The target is D-ribose pyranase from Pseudomonadota.

Target sequence: MKKTLLLNSALSRIVAEAGHGDLICVADTGLPIPAGPERIDLSVSPSLPSTLQLLNALSSELCVESITYAHELDLDSGQQTRLLSAISQGWSHALAADADTLPHEQFKQLTRQCKAIIRTGDFTPYYNVILRCGVPF

Starting minibinder: VPSEAEERAQREAIYAAFYFSYRRLARKIKDPAIRREEEEKAELFRSYSADNPDADPYEFAELVN

Predicted starting complex, target first:
């Protein structure tokens, strides 16, 4: 049995394979997923899993040096706050404070460069984040 | 194995979940023009579901989102 919060076998593999600078997207249930990135569909039902649940599990094993999300999430300040709080708690206050934003259309273009896109059951609009993988040293 | 009627009800529930998610977002938006843009996305899910009972809601969401 694995010792951390990250139990899922596909996600455990992606974390082990991820190199410095690789991009991994945690996507809401409706984000268009282009050809190219590995599609990891973890959706089970509405709200299961949520974006925040996935981020918490990934934070137990994945080194992240920057994050990007769509600035349209600013339309929902409560959800934006929850996202940045999850990043701060899972990784660091500095990572959350230095978060980058893009217009949603440009965010979608950036997803083409991802190593993997993890699809959740989260129906919250614009609730997607791209994690740029860091190093543990 | 779900019946056809059960599958249709499941698809309708997913379209409704998208509809309500955009509708909840729109209610938080003060700028009328931006609010209308998000309301229009909500209405796309409701109307497409009504007109296309066999269509996969997640495939449609990838077109809208």
């Amino acid at each position: 049995m694995k010792k951390t919060l990250l139990l899922n076998s596909a996600l455990s593999r992606i974390v082990a394979e991820a190199g410095h600078g690789d991009l991994i997207c945690v996507a809401d249930t409706g984000l268009p997923i282009p050809a190219g990135p590995e599609r990891i569909d973890l959706s089970v039902s509405p709200s299961l899993p949520s974006t925040l649940q996935l981020l918490n599990a990934l934070s137990s094993e994945l080194c992240v040096e920057s994050i990007t999300y769509a600035h349209e999430l600013d339309l929902d300040s409560g959800q934006q706050t929850r996202l940045l709080s999850a990043i701060s708690q899972g990784w660091s206050h500095a990572l959350a404070a230095d978060a980058d934003t893009l217009p949603h259309e440009q965010f979608k273009q950036l997803t083409r460069q991802c190593k993997a896109i993890i699809r959740t059951g989260d129906f919250t609009p614009y609730y997607n984040v791209i994690l740029r993988c860091g190093v543990p040293f | 194995v779900p019946s056809e009627a059960e599958e249709r009800a499941q698809r309708e529930a997913i379209y409704a979940a998208f509809y309500f998610s955009y509708r909840r977002l729109a209610r938080k938006i003060k700028d009328p023009a931006i609010r209308r843009e998000e309301e229009e996305k909500a209405e796309l899910f409701r109307s497409y579901s009504a007109d296309n009972p066999d269509a996969d809601p997640y495939e449609f969401a990838e077109l809208v989102n």

All structures and effects described here come from a structural model, so they are plausible predictions that no experiment has checked.

## Candidate 1: S21T

Problem: In the binder's first helix, S21 hydrogen-bonds to the backbone of target F123 and rests against F123 and P125. What does S21T do?

Solution: Predicted affinity decreases. T21 keeps only the P125 contact, and binder Y58 loses touch with target R119. The added methyl group probably keeps the hydroxyl from reaching the backbone.

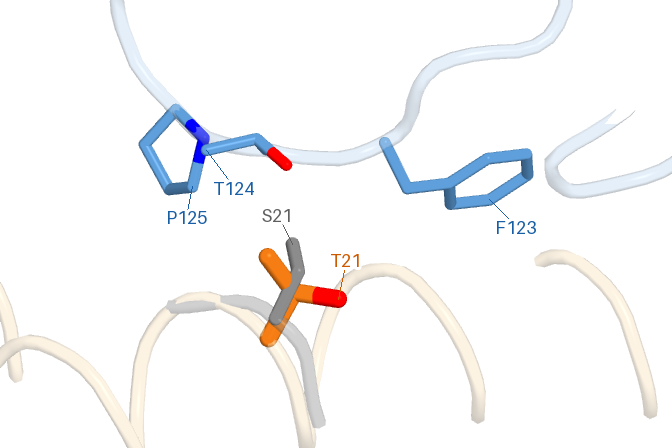
S21T near target F123 and P125, with the old side chain gray, the new one orange and target residues blue. These views use one predicted model apiece and draw its polar contacts as dashes; the description keeps to bonds found in a majority of the models.

## Candidate 2: N65R

Problem: The binder's last residue, N65, touches target G30 and hydrogen-bonds to its backbone, while its own backbone bonds to target K108. How does N65R compare?

Solution: This candidate is expected to be a weaker binder. R65 gains a salt bridge with target D28 and hydrogen bonds to H104 and F123. However, the G30 bond disappears and binder Y58 leaves target F123, losses that may outweigh the gains.

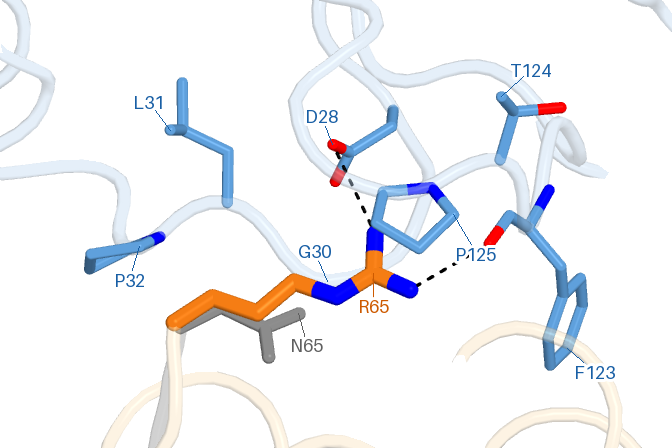
N65R near target D28, G30 and F123.

## Candidate 3: E38R

Problem: E38, in the binder's second helix, lies against target Y126 and hydrogen-bonds to it. What happens when E38R reverses its charge?

Solution: Predicted affinity increases, and E38R enters the baseline. R38 still bonds to Y126, though binder K41 no longer does. The contacts do not explain the gain, but removing a negative charge near target E72 may help.

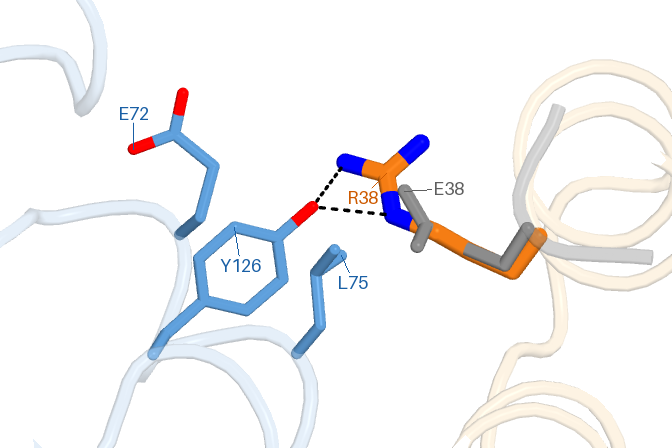
E38R near target E72, L75 and Y126.

## Candidate 4: L25F

Problem: Binder L25, in the first helix, nestles among target L75, D76, P125 and Y126. What is the effect of L25F?

Solution: A weaker binder is expected. F25 touches the same residues, but binder I34 loses target L75 and binder Y58 loses target R119. The larger ring probably nudges its neighbors away from a site that leucine already fills.

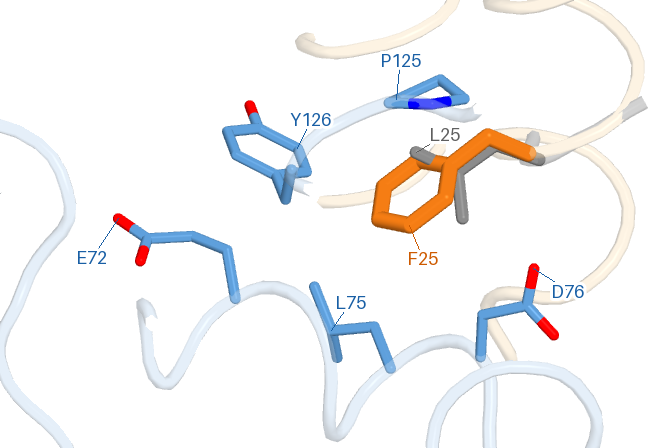
L25F among target L75, D76, P125 and Y126.

## Candidate 5: E62R

Problem: In the binder's third helix, E62 touches target P32 and forms a salt bridge with target R39. How does E62R fare?

Solution: Predicted affinity is about the same, so the baseline keeps E62. R62 still touches P32 but puts a positive charge beside R39. The salt bridge apparently contributes little.

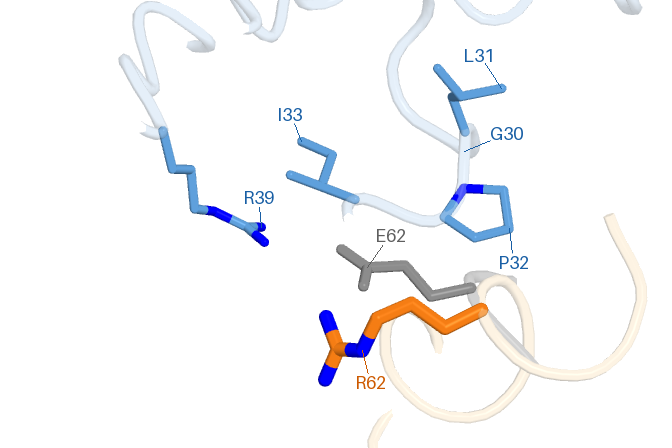
E62R near target P32 and R39.

## Candidate 6: I14M

Problem: Binder I14, in the first helix, contacts target P46 and F123. What follows from I14M?

Solution: Predicted affinity decreases. M14 reaches P46 but misses F123, suggesting that branched isoleucine fits against that ring better than flexible methionine does.

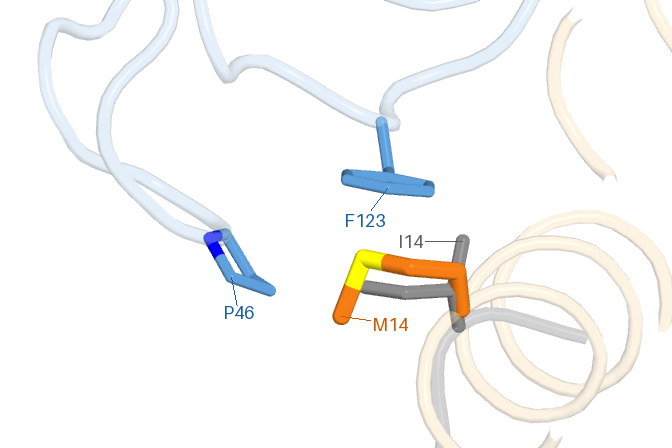
I14M near target P46 and F123.

## Candidate 7: F18S

Problem: From the first helix, binder F18 covers target T29, G30 and F123. How does F18S affect binding?

Solution: The candidate is expected to be a much weaker binder, and the model cannot place it reliably on the target. Small, polar serine probably leaves a gap where the ring supplied a broad nonpolar surface.

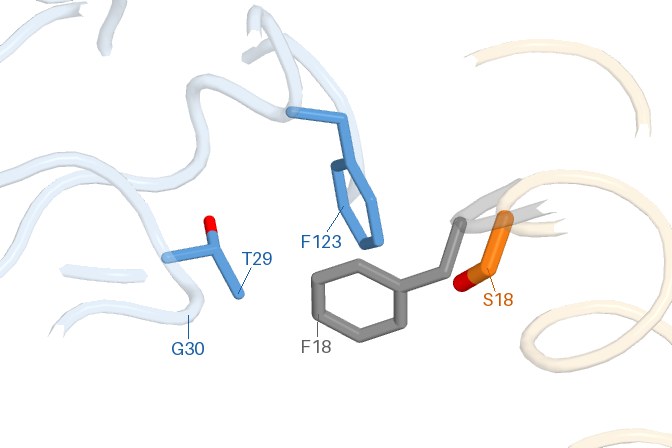
F18S laid onto the earlier design's pose, near target T29, G30 and F123.

## Candidate 8: R38I

Problem: Binder R38 hydrogen-bonds to target Y126. What does the nonpolar change R38I do?

Solution: Predicted affinity hardly moves, and R38 stays. I38 only grazes Y126, and binder Y58 loses target T29. The hydrogen bond seems dispensable, which fits the idea that removing glutamate was what helped earlier.

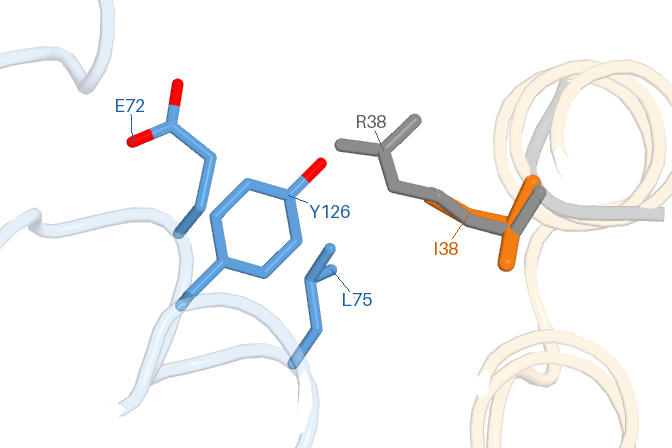
R38I near target E72, L75 and Y126.

## Candidate 9: N65Q

Problem: Binder N65 links to the backbone of target G30 and, through its own backbone, to target K108. What happens when N65Q lengthens the side chain?

Solution: The expected result is a weaker binder. Q65 hydrogen-bonds to target D28, N128 and H104 and touches L31 and Y126, but gives up the G30 bond. Binder K41 replaces R38 in bonding to Y126, while binder F18 and L25 lose target G30 and L75, respectively. As with arginine, the longer reach may disturb useful contacts elsewhere.

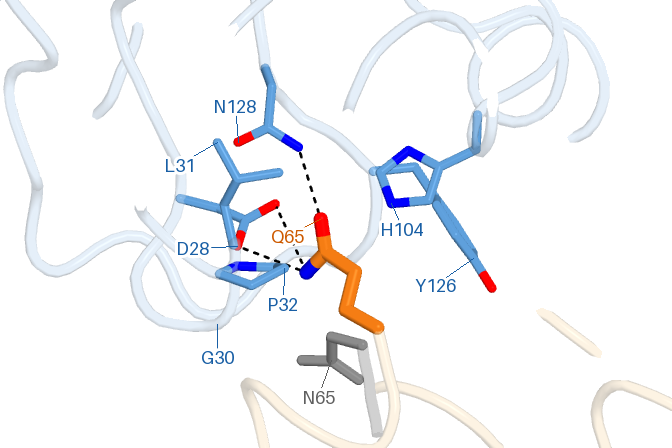
N65Q near target D28, G30, H104 and N128.

## Candidate 10: A61L

Problem: Binder A61, in the third helix, makes only faint contact with target G30. What comes of A61L?

Solution: Predicted affinity decreases sharply, and no dependable binding arrangement emerges. There may be too little room for leucine, either against the target's loop or within the binder.

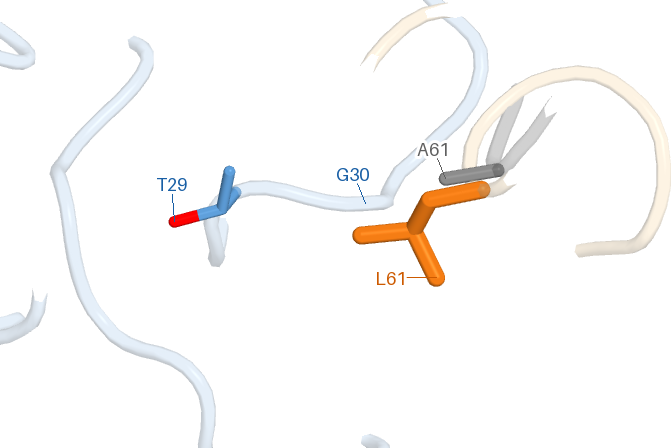
A61L near target T29 and G30.

## Candidate 11: Y22W

Problem: Binder Y22, in the first helix, leans on target P125. How does Y22W compare?

Solution: This candidate is expected to be a stronger binder and becomes the baseline. W22 spans both P125 and Y126, so its broader ring probably improves the nonpolar fit. Elsewhere, binder E62 gains a hydrogen bond to the backbone of target I33, while binder Y58 loses target T29 and binder N65 loses its G30 bond.

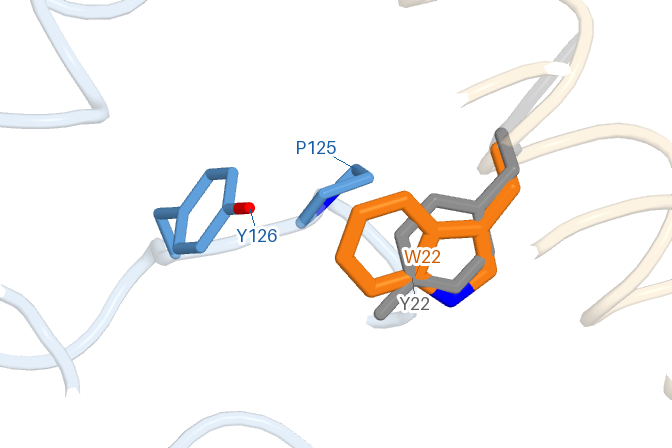
Y22W near target P125 and Y126.

## Candidate 12: F18Q

Problem: Binder F18 still lies over target T29, G30 and F123. What is the effect of F18Q?

Solution: Predicted affinity decreases greatly. Q18 retains only F123. Binder Y58 regains target T29, but binder E62 loses its bond to target I33. Like serine, glutamine seems a poor substitute for a large hydrophobic ring.

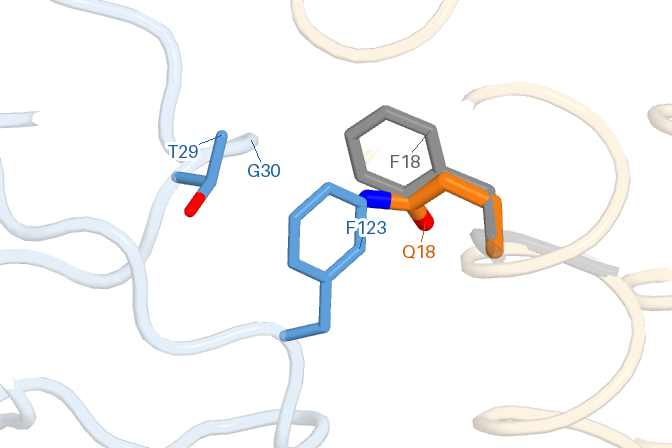
F18Q near target T29, G30 and F123.

## Candidate 13: Y58S

Problem: In the third helix, binder Y58 rests against target F123. How does Y58S fare?

Solution: Predicted affinity is essentially unchanged, and the baseline keeps Y58. S58 trades the F123 contact for a hydrogen bond to target R119, so the ring appears replaceable here.

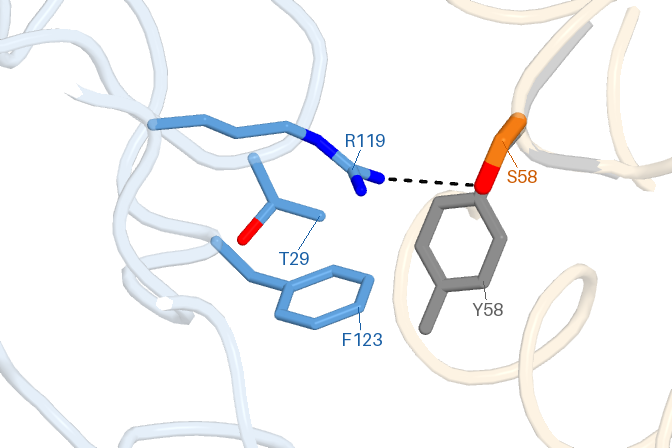
Y58S near target R119 and F123.

## Candidate 14: A17L

Problem: Binder A17, in the first helix, touches target F123. What does A17L do?

Solution: The candidate is expected to bind about as well as the baseline, so A17 remains. L17 keeps F123 and also reaches target P46. There seems to be room here, with little reward for filling it.

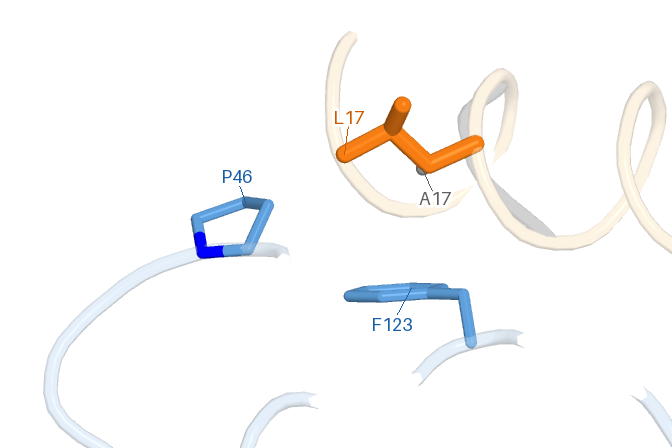
A17L near target P46 and F123.

## Candidate 15: A61L

Problem: Binder A61 just brushes target G30. What does A61L do now that the baseline carries W22?

Solution: A much weaker binder is again expected, with no reliable placement on the target. The repeat supports the inference that this position needs a small side chain.

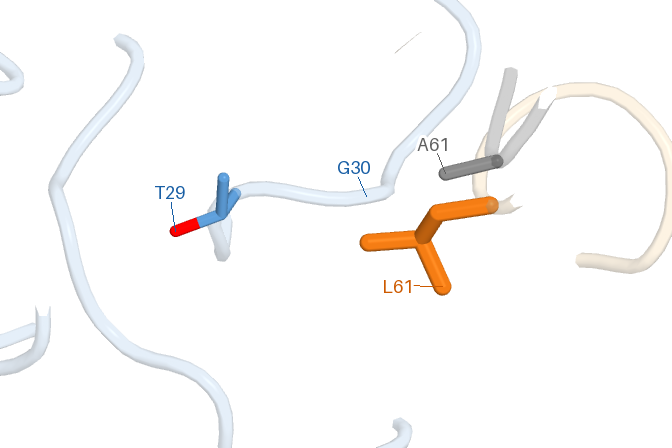
A61L beside target T29 and G30.

## Candidate 16: Y58D

Problem: Binder Y58 contacts target F123, with target R119 nearby. What follows from Y58D?

Solution: Predicted affinity decreases steeply. D58 forms a salt bridge with R119, but the F123 contact goes, as does binder E62's bond to target I33. Since serine was tolerated, the charge is a likelier cause than the missing ring. Aspartate may be costly to shield from water, or may repel E62 one helical turn away.

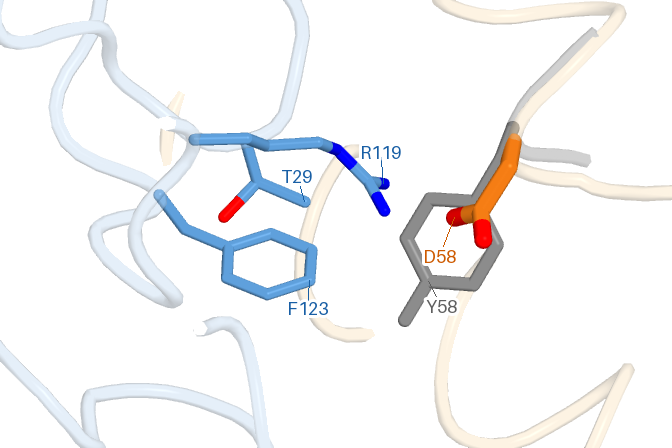
Y58D near target R119 and F123.

## Candidate 17: E62R

Problem: Binder E62 now touches target P32, hydrogen-bonds to the I33 backbone and pairs with R39. How does E62R fare alongside W22?

Solution: This time predicted affinity increases, and E62R joins the baseline. R62 hydrogen-bonds to the backbone of target T29 and lies against G30, P32 and R119, despite sharing R119's charge. Binder N65 recovers its G30 bond, touches P32 and bonds to H104, although binder F18 loses G30. Only Y22W separates this candidate from candidate 5, so W22 may shift the binder enough for arginine to reach the target's loop.

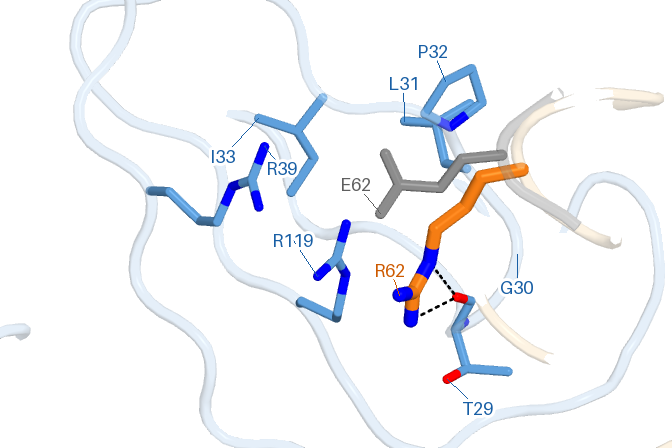
E62R near target T29, G30, P32 and R119.

## Candidate 18: F18L

Problem: Binder F18 now contacts target T29 and F123. What happens with F18L?

Solution: The candidate is expected to be a weaker binder. L18 touches only F123, and binder S21 loses its bond to that residue's backbone, though binder N65 settles against target G30. The penalty is milder than with serine or glutamine, suggesting that nonpolar character helps but the ring's size and shape also matter.

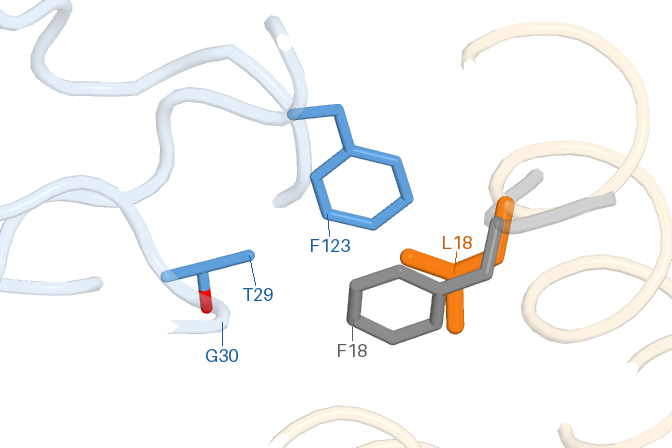
F18L near target T29 and F123.

## Candidate 19: R38F

Problem: Binder R38 retains its hydrogen bond to target Y126. How does R38F compare?

Solution: Predicted affinity decreases. F38 lies against target L75 and Y126 without the hydrogen bond, and binder I34 loses L75. Isoleucine was tolerated without that bond, so the likelier trouble is the rigid ring crowding out I34.

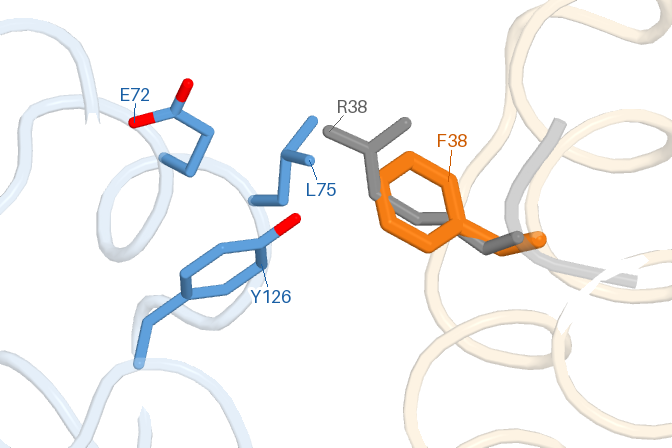
R38F near target L75 and Y126.

## What the predictions favor

The best design is candidate 17, which carries Y22W+E38R+E62R and is expected to be a much stronger binder than the start.

Final sequence: VPSEAEERAQREAIYAAFYFSWRRLARKIKDPAIRREREEKAELFRSYSADNPDADPYEFARLVN

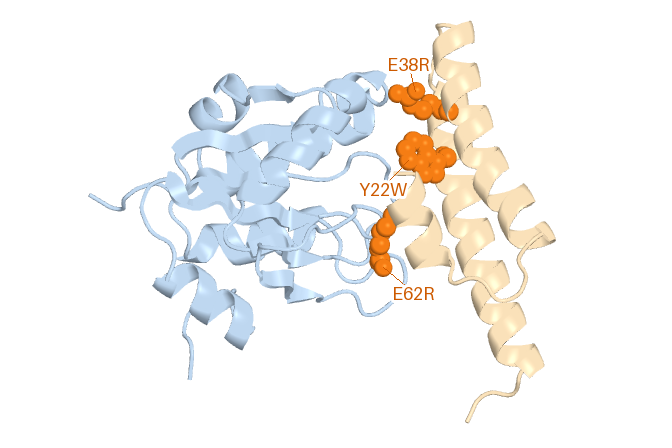
The final complex, with the target pale blue, the binder pale orange and the side chains that differ from the start as orange spheres.

The predictions favor a first helix that fits closely over target F123, P125 and Y126. It calls for branched I14, aromatic F18, small hydrogen-bonding S21, broad W22 and medium-sized L25. Binder I29 and I34 cover target L75, and binder K28 pairs with target D76, though none of these three was varied.

At binder position 38, arginine is preferred to glutamate or phenylalanine, and isoleucine does about as well. Along the target's T29 to P32 loop, the model favors small A61, short polar N65 and, once W22 is present, R62. Position 17 accepts alanine or leucine, and position 58 accepts tyrosine or serine.

The changes to avoid are smaller or polar residues at 18, threonine at 21, methionine at 14, added bulk at 25 or 61, aspartate at 58 and longer side chains at 65. A new salt bridge alone is a poor guide to predicted affinity, and this target appears to reward a close fit that leaves neighboring contacts in place.